Researcher: The starting design is a 63-residue minibinder against a protein-tyrosine phosphatase from Eubacteriaceae.

The target sequence is: MKNILFVCTGNTCRSSMAEGIMKDLLKGEDIIIKSAGTDVFFSEPANQKAIDVMSKMGIDIRNHISQILTEELIEEADLILTMTHYHTDSVIRKYAKAIEKTFTLKEYLSLLLEKKGRTQDPDYQLNIDQMNLADPYGQSIGVYRETAKEIKRILEKILKLVL

The binder starts as: DSDKILGEGVVILRRNQKEGIEYLKKHKKEFTDEQKKRLKRALVRQFPPIEKDPELLELYDSF

Predicted complex (target, then binder):
Amino acid sequence: MKNILFVCTGNTCRSSMAEGIMKDLLKGEDIIIKSAGTDVFFSEPANQKAIDVMSKMGIDIRNHISQILTEELIEEADLILTMTHYHTDSVIRKYAKAIEKTFTLKEYLSLLLEKKGRTQDPDYQLNIDQMNLADPYGQSIGVYRETAKEIKRILEKILKLVL
Amino acid sequence: DSDKILGEGVVILRRNQKEGIEYLKKHKKEFTDEQKKRLKRALVRQFPPIEKDPELLELYDSF
């Protein structure tokens, strides 16, 4: 696992924060972390609330520029992590090469827990609706902060299970 | 095209296992060997251990 791609809709909120958090957690590792959006019409910086929340966590995403998901990004990725099942379904319907390597964050964590036999973990026992990360766009900085905390919690747990 | 059929089949499978199996088997002859291999890798990677699910294991073995 050398290339990880995070995907959301606009690549300015959830996936930009996920990229920043994962780069911070994997600092010093030879792993490429990128992010993209399913609906990106113009390149833009991350949302200011995302930048502010990340800054308070000691993570600088001010240089982030949103990008559209491409077949090249999919081919380069060993693992594609989405924010919702809708994102996963969209990617899979459009890009057959993504089928075997695309999961939501929570879905991937649940599968890792299954493989480790940790079926009593609350993150394993989620139903399909609970495996989505809500879109903080248009909401308060507090909602952005809680979204970022949840992303970090999930990514830390994933890394403990794969490392 | 058959890439889109494969993608749709996997989406259905993730939502409703019996419907997804039926859809994928119905379209089996439309898939290339590469697409069948991709489906088999997806079954192993995206679902809980398929050896514990007779329906998914049968699907895997049928391709």

How does it sit?

Modeller: Its first and third helices rest on a mostly helical patch of the target. From the first, Leu6, Val10 and Val11 cover the target's Ile92 and Ile99, while Glu8, Arg14 and Arg15 form salt bridges. The third gathers around the target's Glu100, and the following loop reaches Leu111 and Glu114. These structures and binding effects may be plausible, but all are computed and none is measured.

Researcher: Up, down or flat: how does D3W affect predicted binding?

Modeller: Flat. The binder's Asp3 touches the target's Ala96, and tryptophan extends to Lys97 as well. The binder's Arg38 gains a hydrogen bond to the Lys97 backbone, but its Gln46 loses one to Thr102, so the changes may cancel. The start remains the working design.

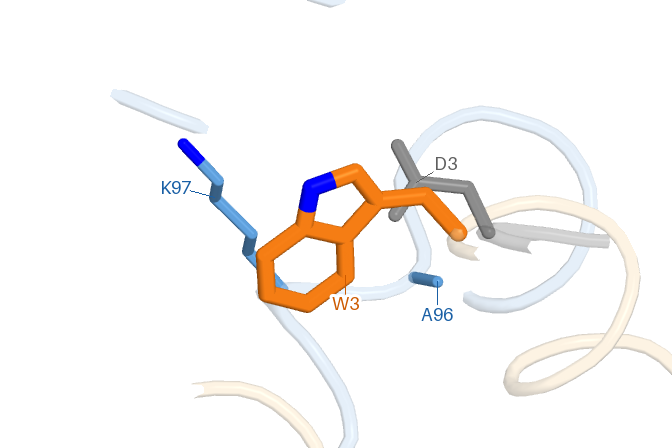
D3W beside the target's Ala96 and Lys97, with the old side chain gray, the new one orange and target residues blue. Only one of the repeated predictions is pictured each time, with dashes for its possible hydrogen bonds; the description keeps to bonds found in a majority of the models.

Researcher: Does R38F leave binding intact?

Modeller: Yes, essentially untouched in the prediction. Phenylalanine gives up arginine's salt bridge to the target's Glu100, keeps Lys97 and Ile99, and adds Ala96. The pose shifts, taking the binder's Leu6 and Val10 off Ile99. New packing may offset the losses, but the swap is not kept.

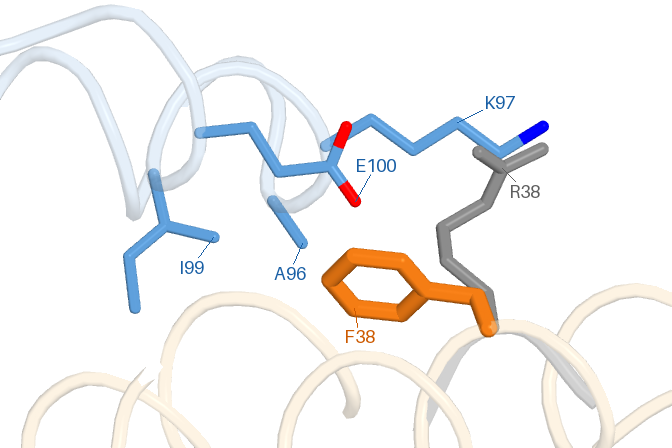
R38F near the target's Ala96, Lys97, Ile99 and Glu100, with the old binder overlaid on the new pose.

Researcher: Would the E8Y mutant bind less well than the working design?

Modeller: Yes, far less well by prediction, and no reliable pose emerges. The binder's Glu8 pairs with the target's Arg93. Tyrosine is bulkier and uncharged, so losing that salt bridge is a likely cause.

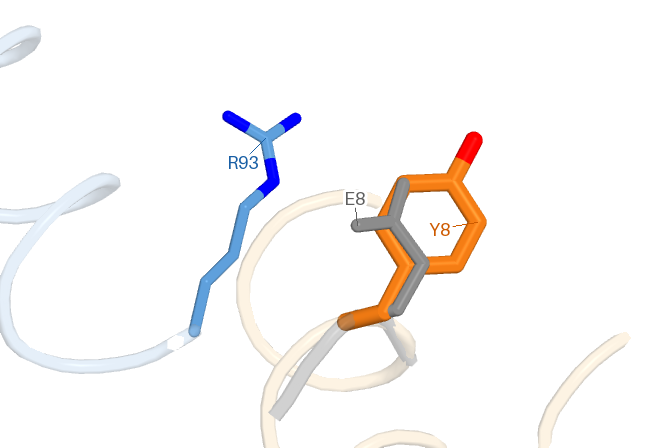
E8Y near the target's Arg93, with the mutant overlaid on the earlier pose.

Researcher: Which way does affinity move with D3W/R38F together?

Modeller: Downward, in the model, although each swap alone is neutral. Trp3 now touches the target's Lys97 but not Ala96, which Phe38 contacts. The Arg38 salt bridge is gone, and the binder's Leu6 and Ala42 lose Ile99 and Glu100 respectively. The two rings may be competing for one patch.

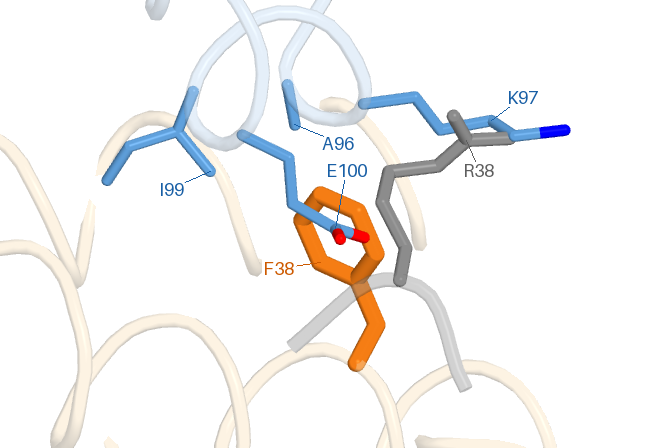
R38F in the double mutant, with the target's Ala96, Lys97, Ile99 and Glu100.

Researcher: Is R45N up, down or flat?

Modeller: Flat, as predicted. The binder's Arg45 lies against the target's Glu100 without a salt bridge. Asparagine instead hydrogen-bonds to that residue's backbone and touches Phe103, apparently an even trade. Arginine stays.

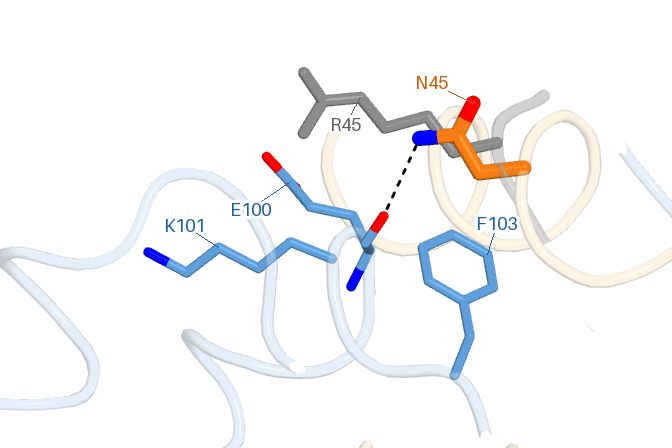
R45N with the target's Glu100, Lys101 and Phe103.

Researcher: Does binding survive R14E?

Modeller: No, predicted binding is badly impaired, and the model cannot place the binder with confidence. Its Arg14 hydrogen-bonds to the target's His85, touches Thr88 and forms salt bridges with Asp89 and Glu107. Glutamate would put a negative charge near those acids, probably turning attraction into repulsion.

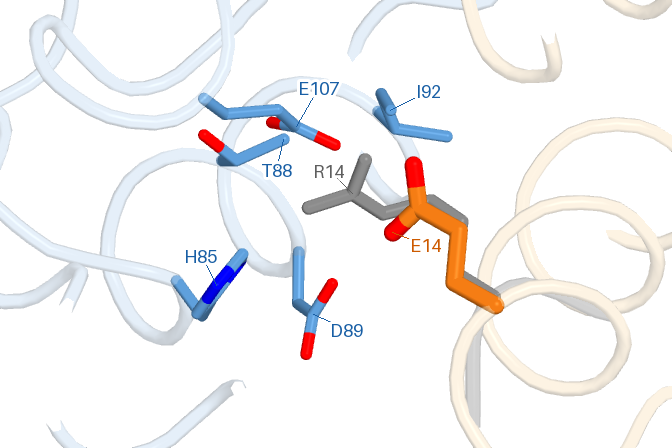
R14E overlaid on the earlier pose, near the target's His85, Thr88, Asp89, Ile92 and Glu107.

Researcher: Would R14Y bind less well than the working design?

Modeller: Yes, it is expected to be far weaker, again without a dependable pose. Tyrosine is neutral, so repulsion cannot explain both results. More likely the site needs arginine's positive charge, reach and hydrogen-bond donors.

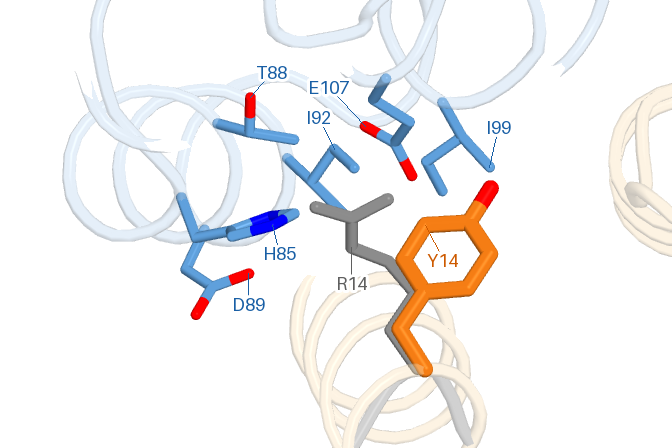
R14Y overlaid on the earlier pose, near the target's His85, Thr88, Asp89, Ile92, Ile99 and Glu107.

Researcher: Where does R15V take the affinity?

Modeller: Steeply downward in the prediction, with the pose uncertain. The binder's Arg15 also forms a salt bridge with the target's Asp89. Valine is short, uncharged and less suited to a helix, and any of these could contribute.

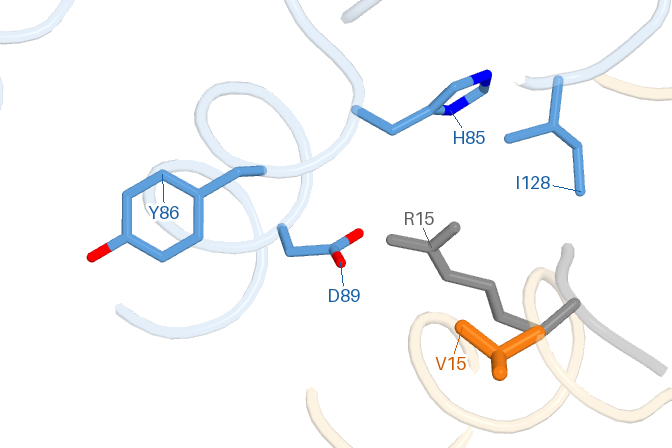
R15V with the target's His85, Tyr86, Asp89 and Ile128.

Researcher: Up, down or flat for D3W/V11I?

Modeller: Up, by prediction, and this becomes the working design. Trp3 touches the target's Ala96 and Lys97, as it does alone. Ile11 keeps valine's partners, Asp89, Ile92 and Arg93, though the binder's Val10 loses Ile92. Since D3W alone is flat, the gain points to isoleucine, at least alongside Trp3. Its extra carbon may fill the space better.

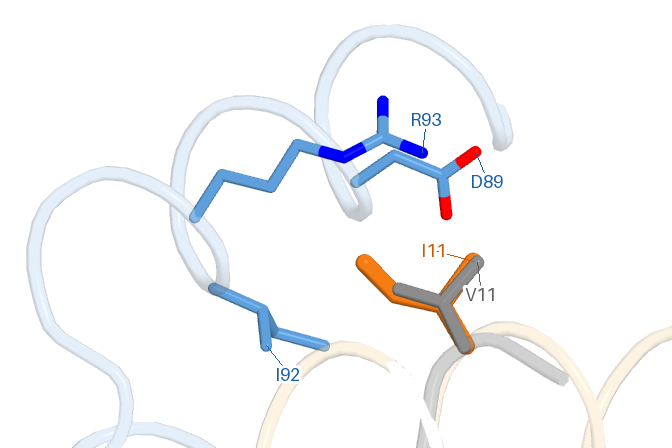
V11I against the target's Asp89, Ile92 and Arg93.

Researcher: Does Q46T preserve binding?

Modeller: Yes, and it is predicted to improve it, so Thr46 joins the working design. Glutamine, at the end of the binder's third helix, hydrogen-bonds to the backbone of the target's Ile99 and Thr102. Threonine drops those bonds but keeps Phe103, and the binder's Arg15 gains contact with His85. The contacts don't readily explain the gain, though a smaller side chain may let the binder settle better.

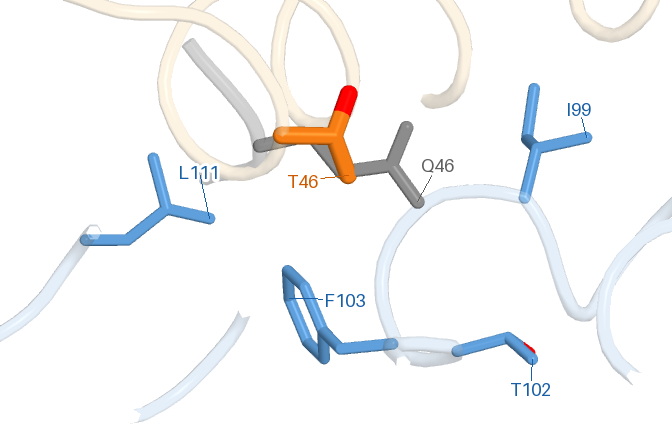
Q46T with the target's Ile99, Thr102, Phe103 and Leu111.

Researcher: Would I11K bind less well than this working design?

Modeller: Yes, far less well in the model. The binder adopts a different pose, where Lys11 touches the target's Arg93 but loses Asp89 and Ile92. A long, charged side chain probably suits this snug, partly hydrophobic site poorly.

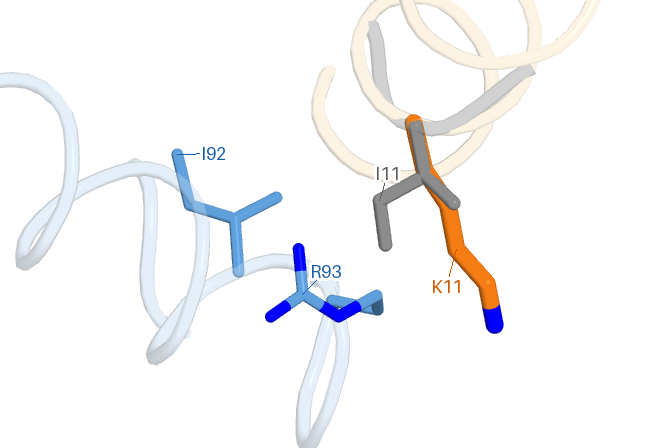
I11K near the target's Ile92 and Arg93, with the old binder overlaid on the new pose.

Researcher: Which direction does affinity go with G7F?

Modeller: Sharply downward, as computed, leaving no trustworthy pose. The binder's Gly7 only grazes the target's Ile92, Ala96 and Ile99. That may look like a gap to fill, but having no side chain probably lets the helix lie close, and a ring would push it away.

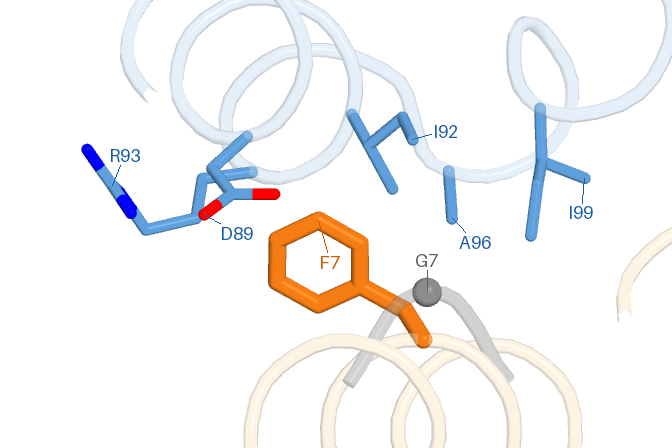
G7F with the target's Asp89, Ile92, Arg93, Ala96 and Ile99.

Researcher: Does L6R send binding up, down or leave it flat?

Modeller: Far down, in the prediction, with no clear placement. The binder's Leu6 makes a hydrophobic contact with the target's Ile99. Arginine would bring a charge there, which is presumably costly to shield from water.

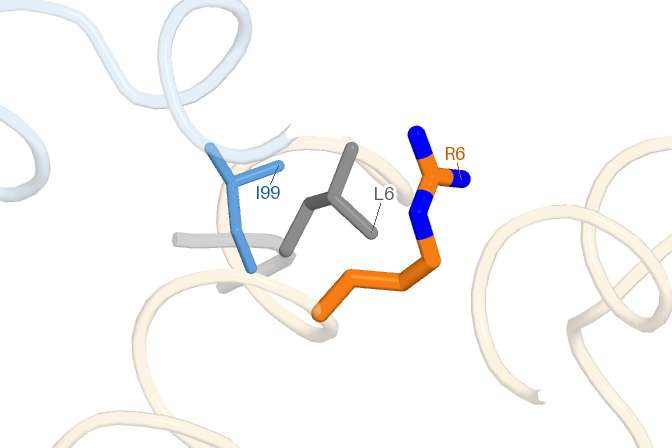
L6R beside the target's Ile99.

Researcher: Does I11Y/P49E leave binding intact?

Modeller: No, modelled binding falls heavily and the pose is unreliable. Tyrosine may be too large for Ile11's place against the target's Asp89, Ile92 and Arg93. The binder's Pro49 touches the target's Glu114, which a glutamate could repel. Either swap, or both, could be responsible.

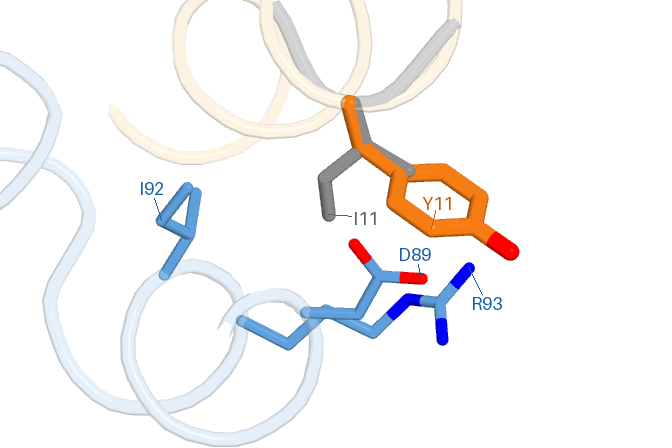
I11Y overlaid on the earlier pose, near the target's Asp89, Ile92 and Arg93.

Researcher: Would I11R/T46Q bind less well than the working design?

Modeller: Yes, it is predicted to be far weaker, with no convincing pose. Arg11 would bring a long, positive side chain beside the target's Ile92 and Arg93, much as lysine does. Gln46 reverses a favorable swap by the target's Phe103. Earlier designs dock with glutamine, which makes Arg11 the likelier trouble, but the effects aren't separated.

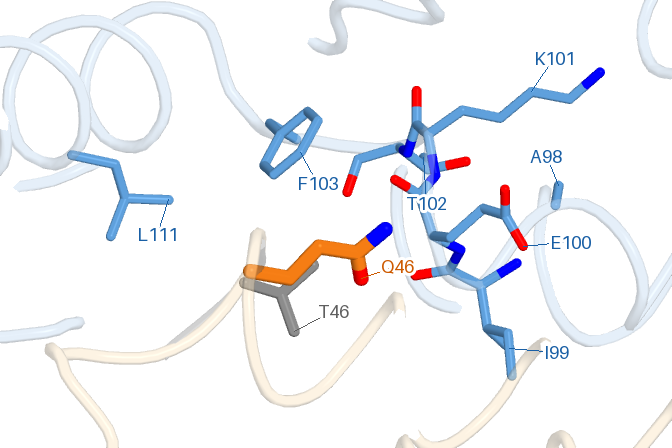
T46Q overlaid on the earlier pose, near the target's Ala98, Ile99, Glu100, Lys101, Thr102, Phe103 and Leu111.

Researcher: Which way does affinity move with R45K?

Modeller: Upward, by prediction, and Lys45 enters the working design. Here the binder's Arg45 only brushes the target's Glu100, Phe103 and Leu111, whereas lysine forms a salt bridge with Glu100. The charge is the same, so the shorter side chain probably positions it better.

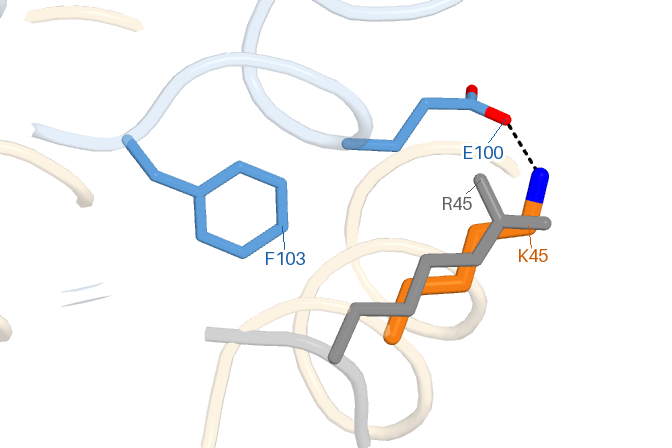
R45K with the target's Glu100 and Phe103.

Researcher: Up, down or flat for R38F on this working design?

Modeller: Down, in the model, so Arg38 stays. Phenylalanine touches the target's Lys97, Ile99 and Glu100 but loses the salt bridge. The binder's Leu6 comes off Ile99, and its Ala42 off both Ile99 and Glu100. This swap is neutral in the starting design, so context matters. Both weaker Phe38 mutants carry Trp3, which suggests the rings are poor neighbors.

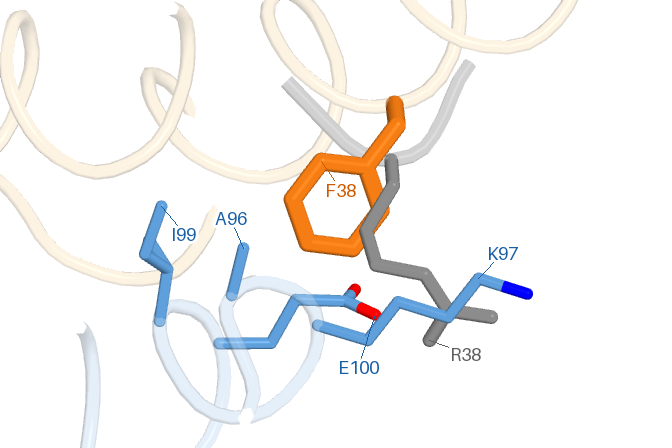
R38F with the target's Ala96, Lys97, Ile99 and Glu100.

Researcher: Which design is best overall?

Modeller: The one carrying D3W/V11I/R45K/Q46T, which has a confidently modelled interface and is predicted to bind far better than the start.

Its sequence is: DSWKILGEGVIILRRNQKEGIEYLKKHKKEFTDEQKKRLKRALVKTFPPIEKDPELLELYDSF

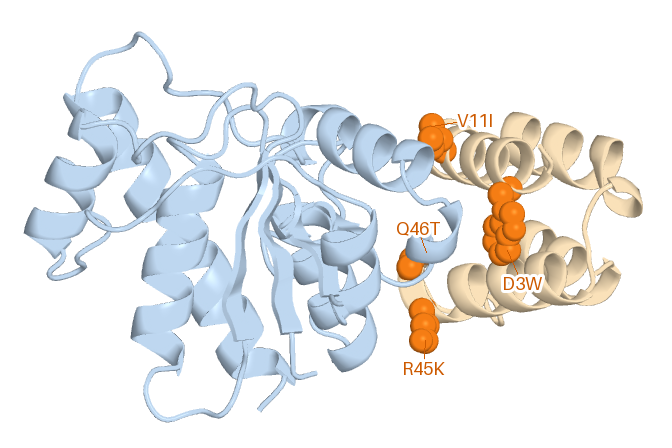
The final complex, with the target pale blue, the binder pale orange and side chains that differ from the start as orange spheres.

Researcher: What does this target want from a binder?

Modeller: The predictions favor a close hydrophobic fit around the target's Ile92 and Ile99, with leucine at binder position 6, glycine at 7 and isoleucine at 11. Around that, they favor matched charges: the binder's Glu8 facing Arg93, Arg15 facing Asp89, and Arg38, Arg41 and Lys45 around Glu100. They favor keeping the binder's Arg14 too, although in the final model it hydrogen-bonds to the backbone of Ile99 and Thr102, so its exact role is uncertain. At position 46, compact threonine is preferred to glutamine against the target's Phe103, while Trp3 is tolerated with no clear benefit alone.

The predictions count against positive charge at binder positions 6 and 11, bulk at 7, giving up the charges at 8, 14 and 15, and pairing aromatic rings at 3 and 38.